The target is a group-specific protein from Bacillus.

Target sequence: MNQDTKRFIYNIEQKMAICFEEVSKSIQSGEQECFKNNILNILSDVSIMVRLTEVYMLIEQESTKELEQLQDKLVQGQIYFETEYTK

Starting binder: KKKKKKKRKKRKKKLKKIKKSLKKAKKILESSSNDKDIIYALFYILESKKLLTILLRSVIDSIIN

Backbone model:
Amino acid sequence: MNQDTKRFIYNIEQKMAICFEEVSKSIQSGEQECFKNNILNILSDVSIMVRLTEVYMLIEQESTKELEQLQDKLVQGQIYFETEYTK
Amino acid sequence: KKKKKKKRKKRKKKLKKIKKSLKKAKKILESSSNDKDIIYALFYILESKKLLTILLRSVIDSIIN
């Protein structure tokens, strides 16, 4: 397995753990808009994992056309991984 | 060989169900101001993440093997 891919998955999981903790704090404080935004961030992170899973499923099938289409969507910046880690 | 094709079809169905659950959670978050509904959306997201992690691991294992 690719080292860059392992690091990417690890970083996403660490970010999600931070988001889950923020949701817990927001629920305790009763600030609905705050924990709603934290949940939306978690949803975004899980959506990135869905796209990564689609890429690996295409690799397993050796499907070149569908992999190129998915790579184009990733290049178009539909994943904001770096931005969310630097906030 | 035939077993691998069946596994691929099952994985596609699992991913499709995961995507539906995430879409449902998104709709709840967009439309609801109720704390209970927002917590239900979180439940869908957490279950989807758990299933997705298992699915991703299974796919990676198939590439290695």

All structures and binding effects here are computed, not measured, and may be mistaken.

## Variant 1

How is L22E + L52I + V59I expected to affect binding? It is likely much impaired relative to the starting binder, our first parent sequence, and yields no reliable pose. Binder Leu22 rests on target Leu43 and Val46, where burying a charge is probably costly. The isoleucines also alter packing near target Thr53 and Tyr56, so the cause is not isolated.

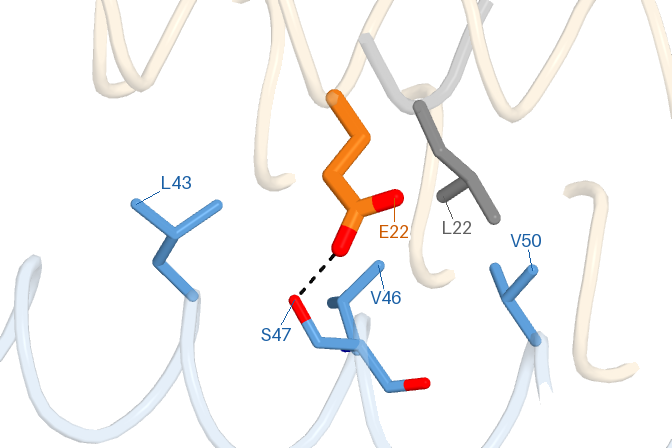
L22E near target Leu43, Val46, Ser47 and Val50, with the old side chain gray, the new one orange and target residues blue. Throughout, dashed lines are the polar contacts of just the one model drawn; only those that persist from model to model count as bonds in the text.

## Variant 2

Is it true that R8K + L29F binds less well than the parent sequence? True, by prediction, and its placement is uncertain. In the parent's first helix, Arg8 forms a salt bridge with target Glu60, and Leu29 lies against target Ile39 and Leu40. Lysine may not reproduce that bridge, or phenylalanine may be too bulky.

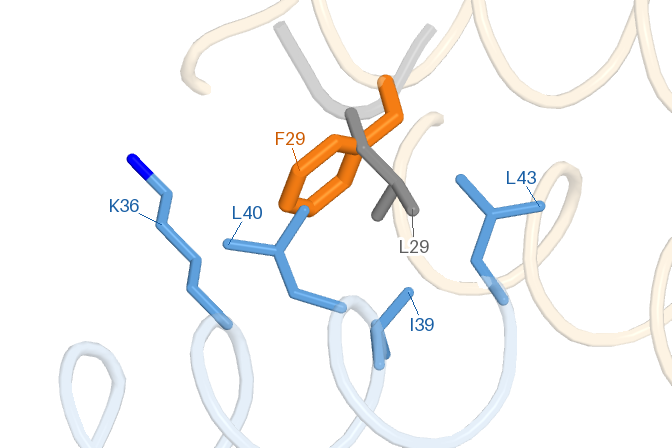
L29F near target Lys36, Ile39, Leu40 and Leu43.

## Variant 3

Could R11A + K19L boost affinity? No, it likely reduces binding sharply, and the model cannot settle on a pose. Binder Arg11 only grazes the target, but Lys19 leans on target Val50 and pairs with Glu54. Leucine cannot form that salt bridge, a plausible cause of the loss.

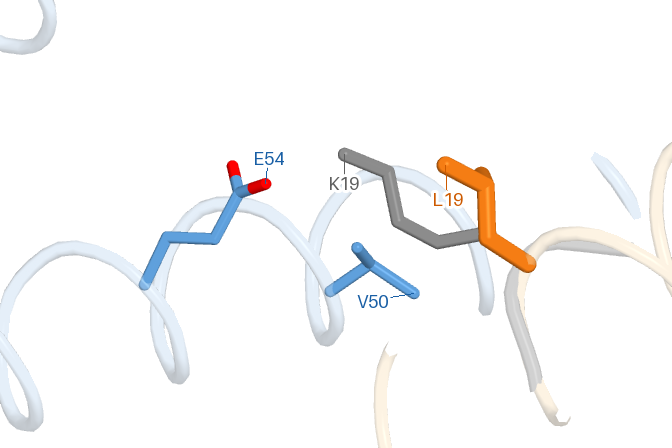
K19L laid onto the earlier design's pose, beside target Val50 and Glu54.

## Variant 4

Would K49R + S62P favor binding? No, it is predicted to disfavor it strongly, with no dependable complex. In the parent's second helix, Lys49 meets target Met16 and Val46, and Ser62 meets target Glu60. Arginine keeps the charge, while proline lacks the backbone hydrogen a helix needs, making it the more obvious suspect.

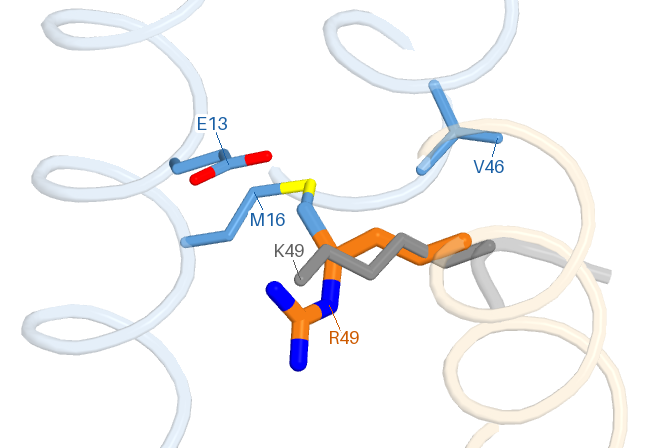
K49R near target Glu13, Met16 and Val46.

## Variant 5

Does N34L + V59Y outperform the parent sequence? No, it is expected to underperform badly, and its docking is unresolved. Binder Asn34, in the loop, hardly reaches target Gln32, whereas Val59 sits against target Tyr56 and Met57. A tyrosine may crowd that spot, though the loop mutation could also matter.

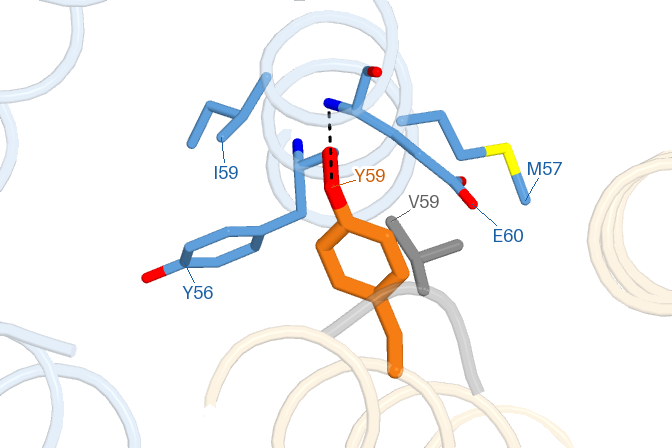
V59Y near target Tyr56, Met57, Ile59 and Glu60.

## Variant 6

Does D35Y + L56F increase binding, decrease it or leave it unchanged? Predicted binding increases, and this becomes the parent sequence.

Binder Asp35 only hydrogen-bonded to target Gln32. Tyr35 hydrogen-bonds to the target backbone at Ser26, Glu31 and Gln32, and lies against Ile27 and Phe35. At the helix's other end, binder Phe56 keeps the leucine's contacts with target Ile9, Thr53 and Tyr56 and adds Met1, Thr5 and Leu52. Both rings appear to cover surface the smaller side chains left unused.

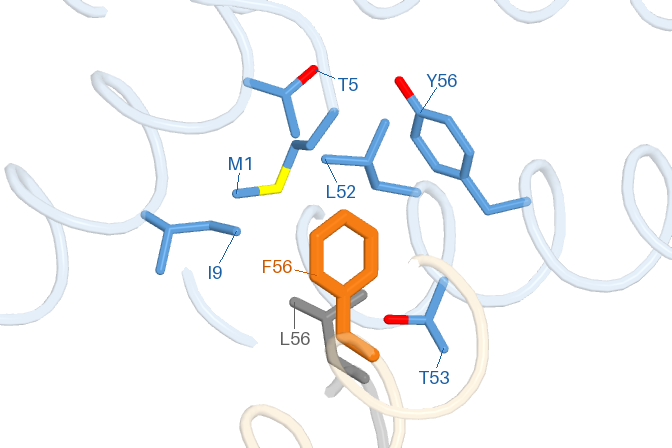
L56F among target Met1, Thr5, Ile9, Leu52, Thr53 and Tyr56.

## Variant 7

What binding outcome is expected for S62K? It is likely far weaker than the parent sequence, with no trustworthy pose. Binder Ser62 touches target Glu60, so lysine might seem a natural partner. The contacts do not explain the loss, and a nearby opposite charge is no guarantee of a gain.

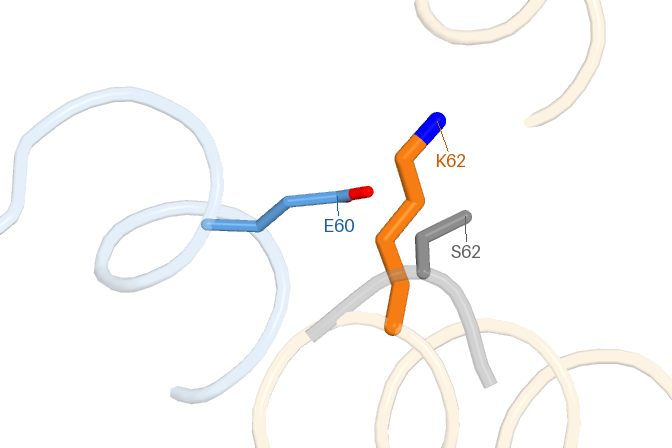
S62K beside target Glu60.

## Variant 8

With Y35N, does the binder no longer hold the target as well? Yes, it is predicted to bind less well. Asn35 makes no lasting contact, giving up the tyrosine's backbone hydrogen bonds and its packing on target Ile27 and Phe35. Binder Leu42 also leaves target Phe20. This single mutation supports a contribution from Tyr35, probably through its reach and ring surface.

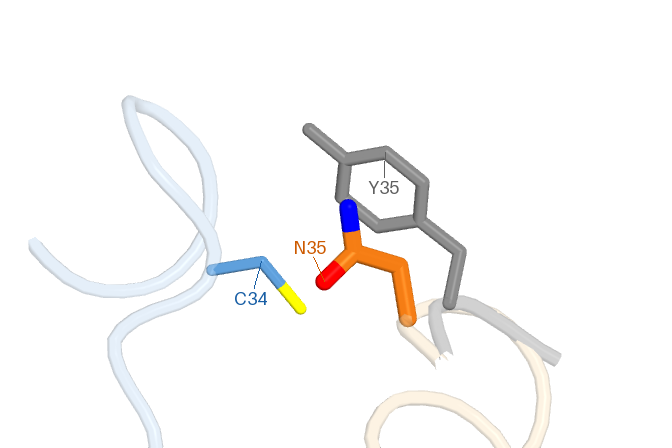
Y35N near target Cys34, with the old binder laid onto the new pose.

## Variant 9

Might L52A strengthen binding? No, it likely weakens it greatly. Binder Leu52 nestles among target Met49, Val50 and Thr53, while alanine only brushes the latter two. Binder Leu15 and Leu22 pick up contacts, but Tyr35 loses its hydrogen bond to target Gln32. The short side chain probably leaves a gap in the hydrophobic center of the interface.

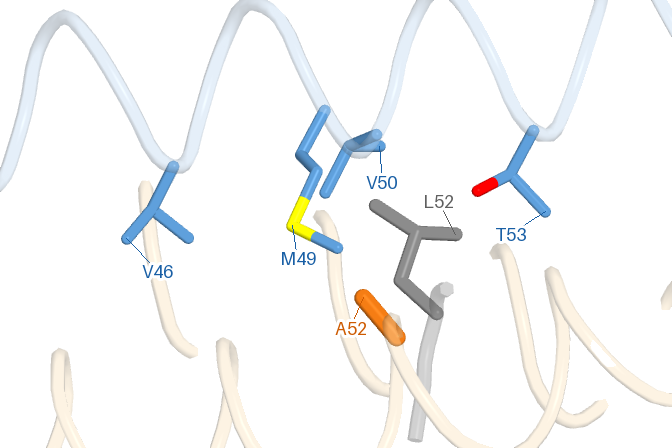
L52A near target Val46, Met49, Val50 and Thr53.

## Variant 10

Relative to the parent sequence, would Y35N + V59M favor binding? No, the prediction is strongly unfavorable, and no clear pose emerges. Y35N alone cost less, so methionine probably adds a penalty, perhaps fitting against target Tyr56 and Met57 less well than the compact valine.

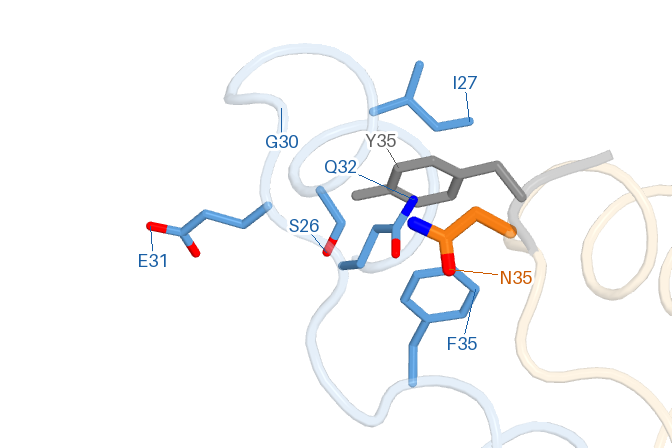
Y35N laid onto the earlier design's pose, near target Ser26, Ile27, Glu31, Gln32 and Phe35.

## Variant 11

Is it correct that Y35F + L55Y + R57Y outperforms the parent sequence? No, it falls far behind in the prediction and cannot be placed reliably. Phenylalanine lacks the hydroxyl that binder Tyr35 offers the target backbone, and tyrosine adds bulk where binder Leu55 meets target Thr53. Binder Arg57 has no stable contact to lose. The effects cannot be separated.

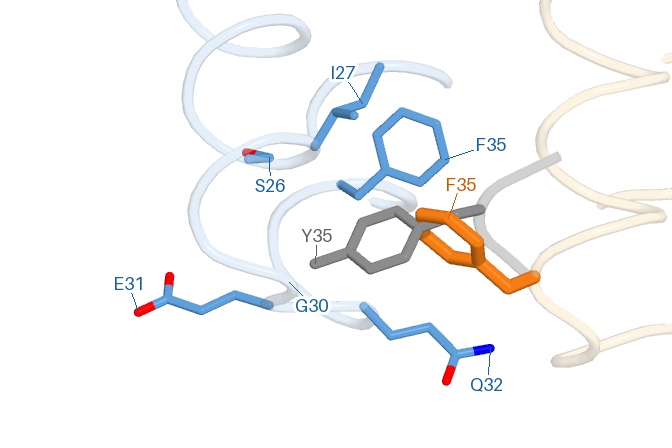
Y35F near target Ser26, Ile27, Glu31, Gln32 and Phe35.

## Variant 12

Is binding increased, decreased or unchanged by S33A + K49E? It is predicted to be about unchanged, so the parent sequence stays. Binder Lys49 forms a salt bridge with target Glu13 in this parent. Glu49 puts like charges together, yet still packs against target Glu13, Met16 and Val46. In the binder's loop, Ala33 gains a backbone hydrogen bond to target Gln32. Either the salt bridge is worth little or the mutations offset each other.

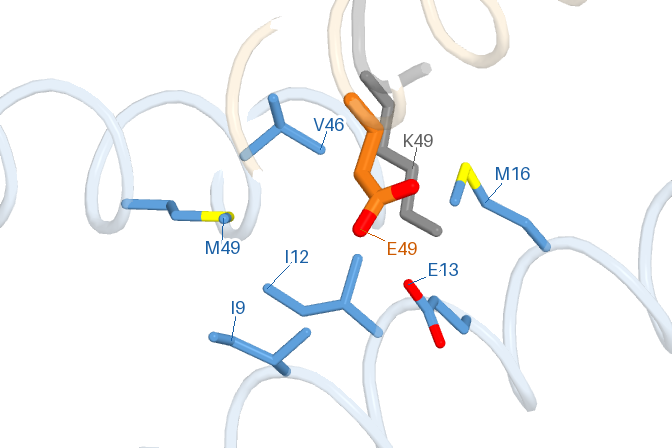
K49E near target Ile9, Ile12, Glu13, Met16, Val46 and Met49.

## Variant 13

How is R8I + L22Y + R57G expected to bind? It is likely severely impaired, with no convincing complex. Isoleucine cannot keep binder Arg8's salt bridge to target Glu60, tyrosine may crowd target Leu43 and Val46, and glycine tends to loosen a helix. Any of these could contribute.

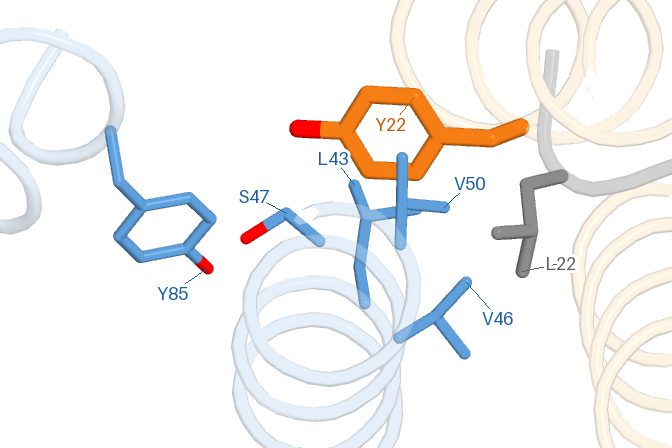
L22Y near target Leu43, Val46, Ser47, Val50 and Tyr85.

## Variant 14

Is it true that F56H binds less well than the parent sequence? True, far less well by prediction, and the pose becomes uncertain. Binder Phe56 occupies a largely nonpolar pocket that includes target Met1, Ile9, Leu52 and Tyr56. Histidine is aromatic but polar, and the earlier leucine did dock here, so hydrophobicity seems to matter more than simply having a ring.

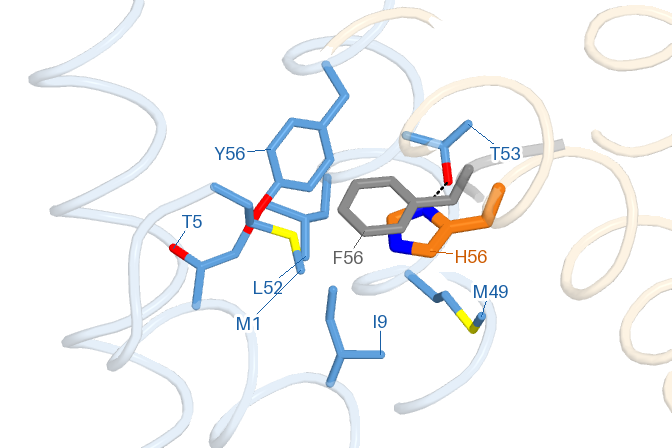
F56H among target Met1, Thr5, Ile9, Met49, Leu52, Thr53 and Tyr56.

## Variant 15

Could L22V raise affinity? No, it likely lowers it. Binder Leu22 presses on target Leu43 and Val46, which the shorter valine only skims. Binder Ser33 gains a hydrogen bond to target Lys36, but Tyr35 loses those to target Glu31 and Gln32. Being hydrophobic is apparently not enough without leucine's reach.

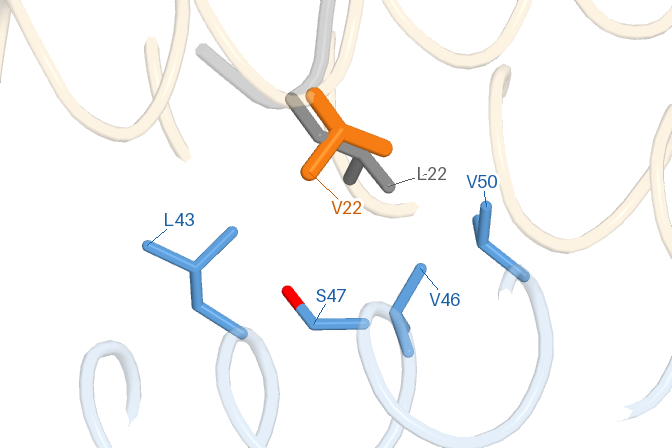
L22V near target Leu43, Val46, Ser47 and Val50.

## Variant 16

Would L22A + L46N favor binding? No, a large drop is predicted, with no settled pose. Alanine shortens binder position 22 even more than valine did, and asparagine puts a polar group where binder Leu46 covers target Met16 and Phe20. Both probably remove useful hydrophobic packing.

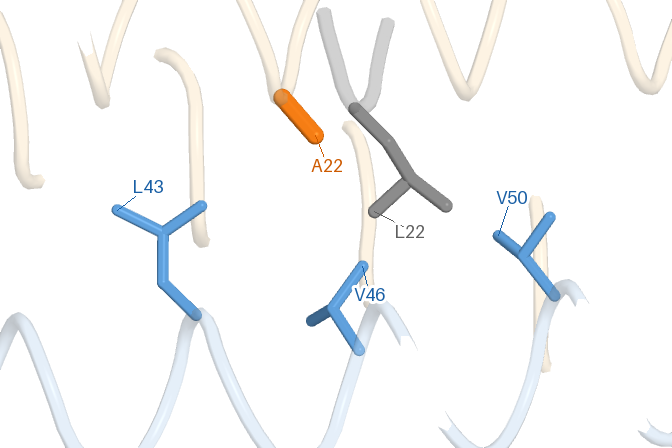
L22A near target Leu43, Val46 and Val50.

## Variant 17

Does L22F + L52F + F56W beat the parent sequence? No, it is expected to bind much more weakly, and its position on the target is unclear. All three binder sites already pack against the target, along the helix running from Leu43 to Tyr56. Enlarging them together may overfill the interface, though no one mutation can be blamed.

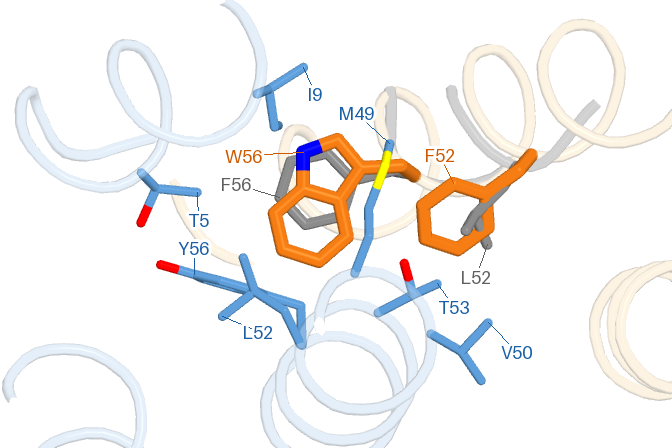
F56W and L52F laid onto the earlier design's pose, near target Thr5, Ile9, Met49, Val50, Leu52, Thr53 and Tyr56.

## Variant 18

Does R11Q + L42F + R57F raise binding, lower it or leave it level? Predicted binding rises, and all three mutations enter the parent sequence.

Binder Phe42 retains the leucine's contacts with target Phe20 and Ile39 and extends to Val23 and Ile27. Binder Gln11 only grazes target Met57, Phe57 makes no consistent contact, and Tyr35 rearranges its hydrogen bonds. Fuller hydrophobic packing at position 42 is the likeliest explanation, although that mutation is not tested alone.

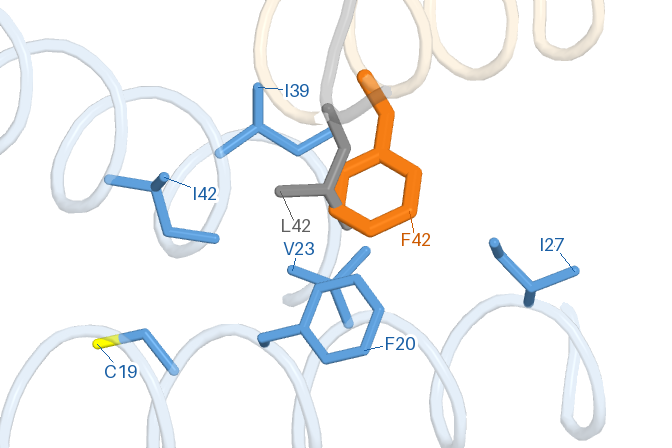
L42F among target Cys19, Phe20, Val23, Ile27, Ile39 and Ile42.

## Variant 19

What is the expected effect of K49F? Binding is likely improved, and the mutation is kept. The salt bridge from binder Lys49 to target Glu13 disappears, but the ring maintains contact with Glu13, Met16 and Val46 and also reaches Ile12 and Met49. Binder Phe42 now meets target Met16 too.

Together with the tolerance of glutamate in variant 12, this suggests that the site rewards packing more than charge. The loss in variant 4, which put arginine here, may then owe more to its proline.

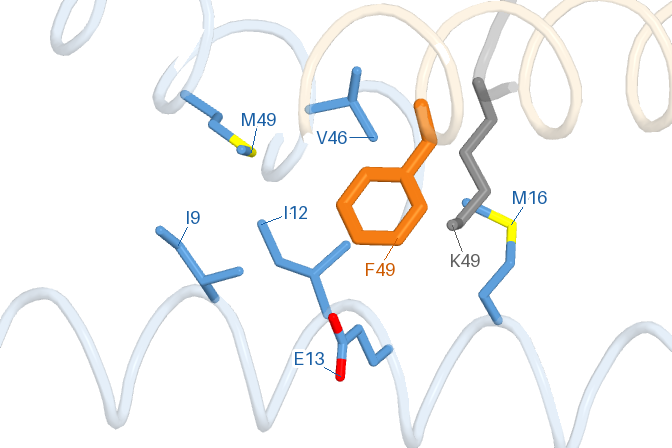
K49F among target Ile9, Ile12, Glu13, Met16, Val46 and Met49.

## What the target wants

The best design carries R11Q + D35Y + L42F + K49F + L56F + R57F. It is predicted to bind far better than the starting binder, with a confidently modelled interface.

Final binder: KKKKKKKRKKQKKKLKKIKKSLKKAKKILESSSNYKDIIYAFFYILESFKLLTILFFSVIDSIIN

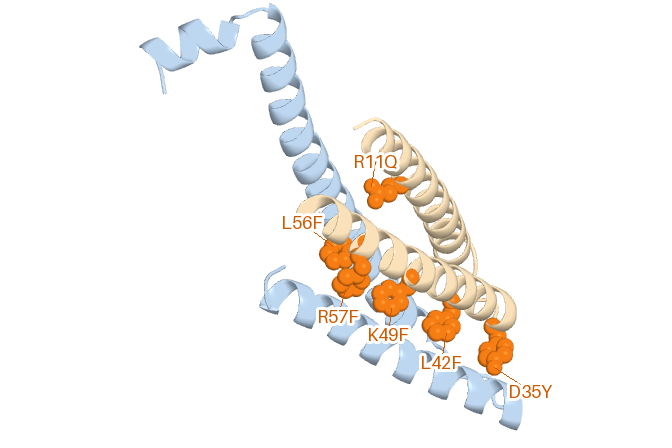
The final complex, with the target pale blue, the binder pale orange and side chains that differ from the start as orange spheres.

The predictions favor a long hydrophobic face on the binder's second helix. Phe42 covers target Phe20 and Val23, Phe49 lies between target Ile12, Met16 and Val46, and Phe56 fills the pocket by target Ile9 and Tyr56. Near the loop, they favor Tyr35, which combines ring packing with a hydrogen bond to target Ser26.

Elsewhere they favor keeping the existing fit: leucine at binder position 22 against target Leu43 and Val46, and at 52 against target Met49, Val50 and Thr53. Binder Leu46, Val59 and the salt bridges from Arg8 and Lys19 to target Glu60 and Glu54 also look worth retaining, though they were changed only in combination.

The predictions argue against shortening binder Leu22, Tyr35 or Leu52, putting a polar ring at 56, placing lysine or proline at 62, and enlarging several well-packed positions at once. Added bulk is favored where it reaches nonpolar target surface that is still uncovered.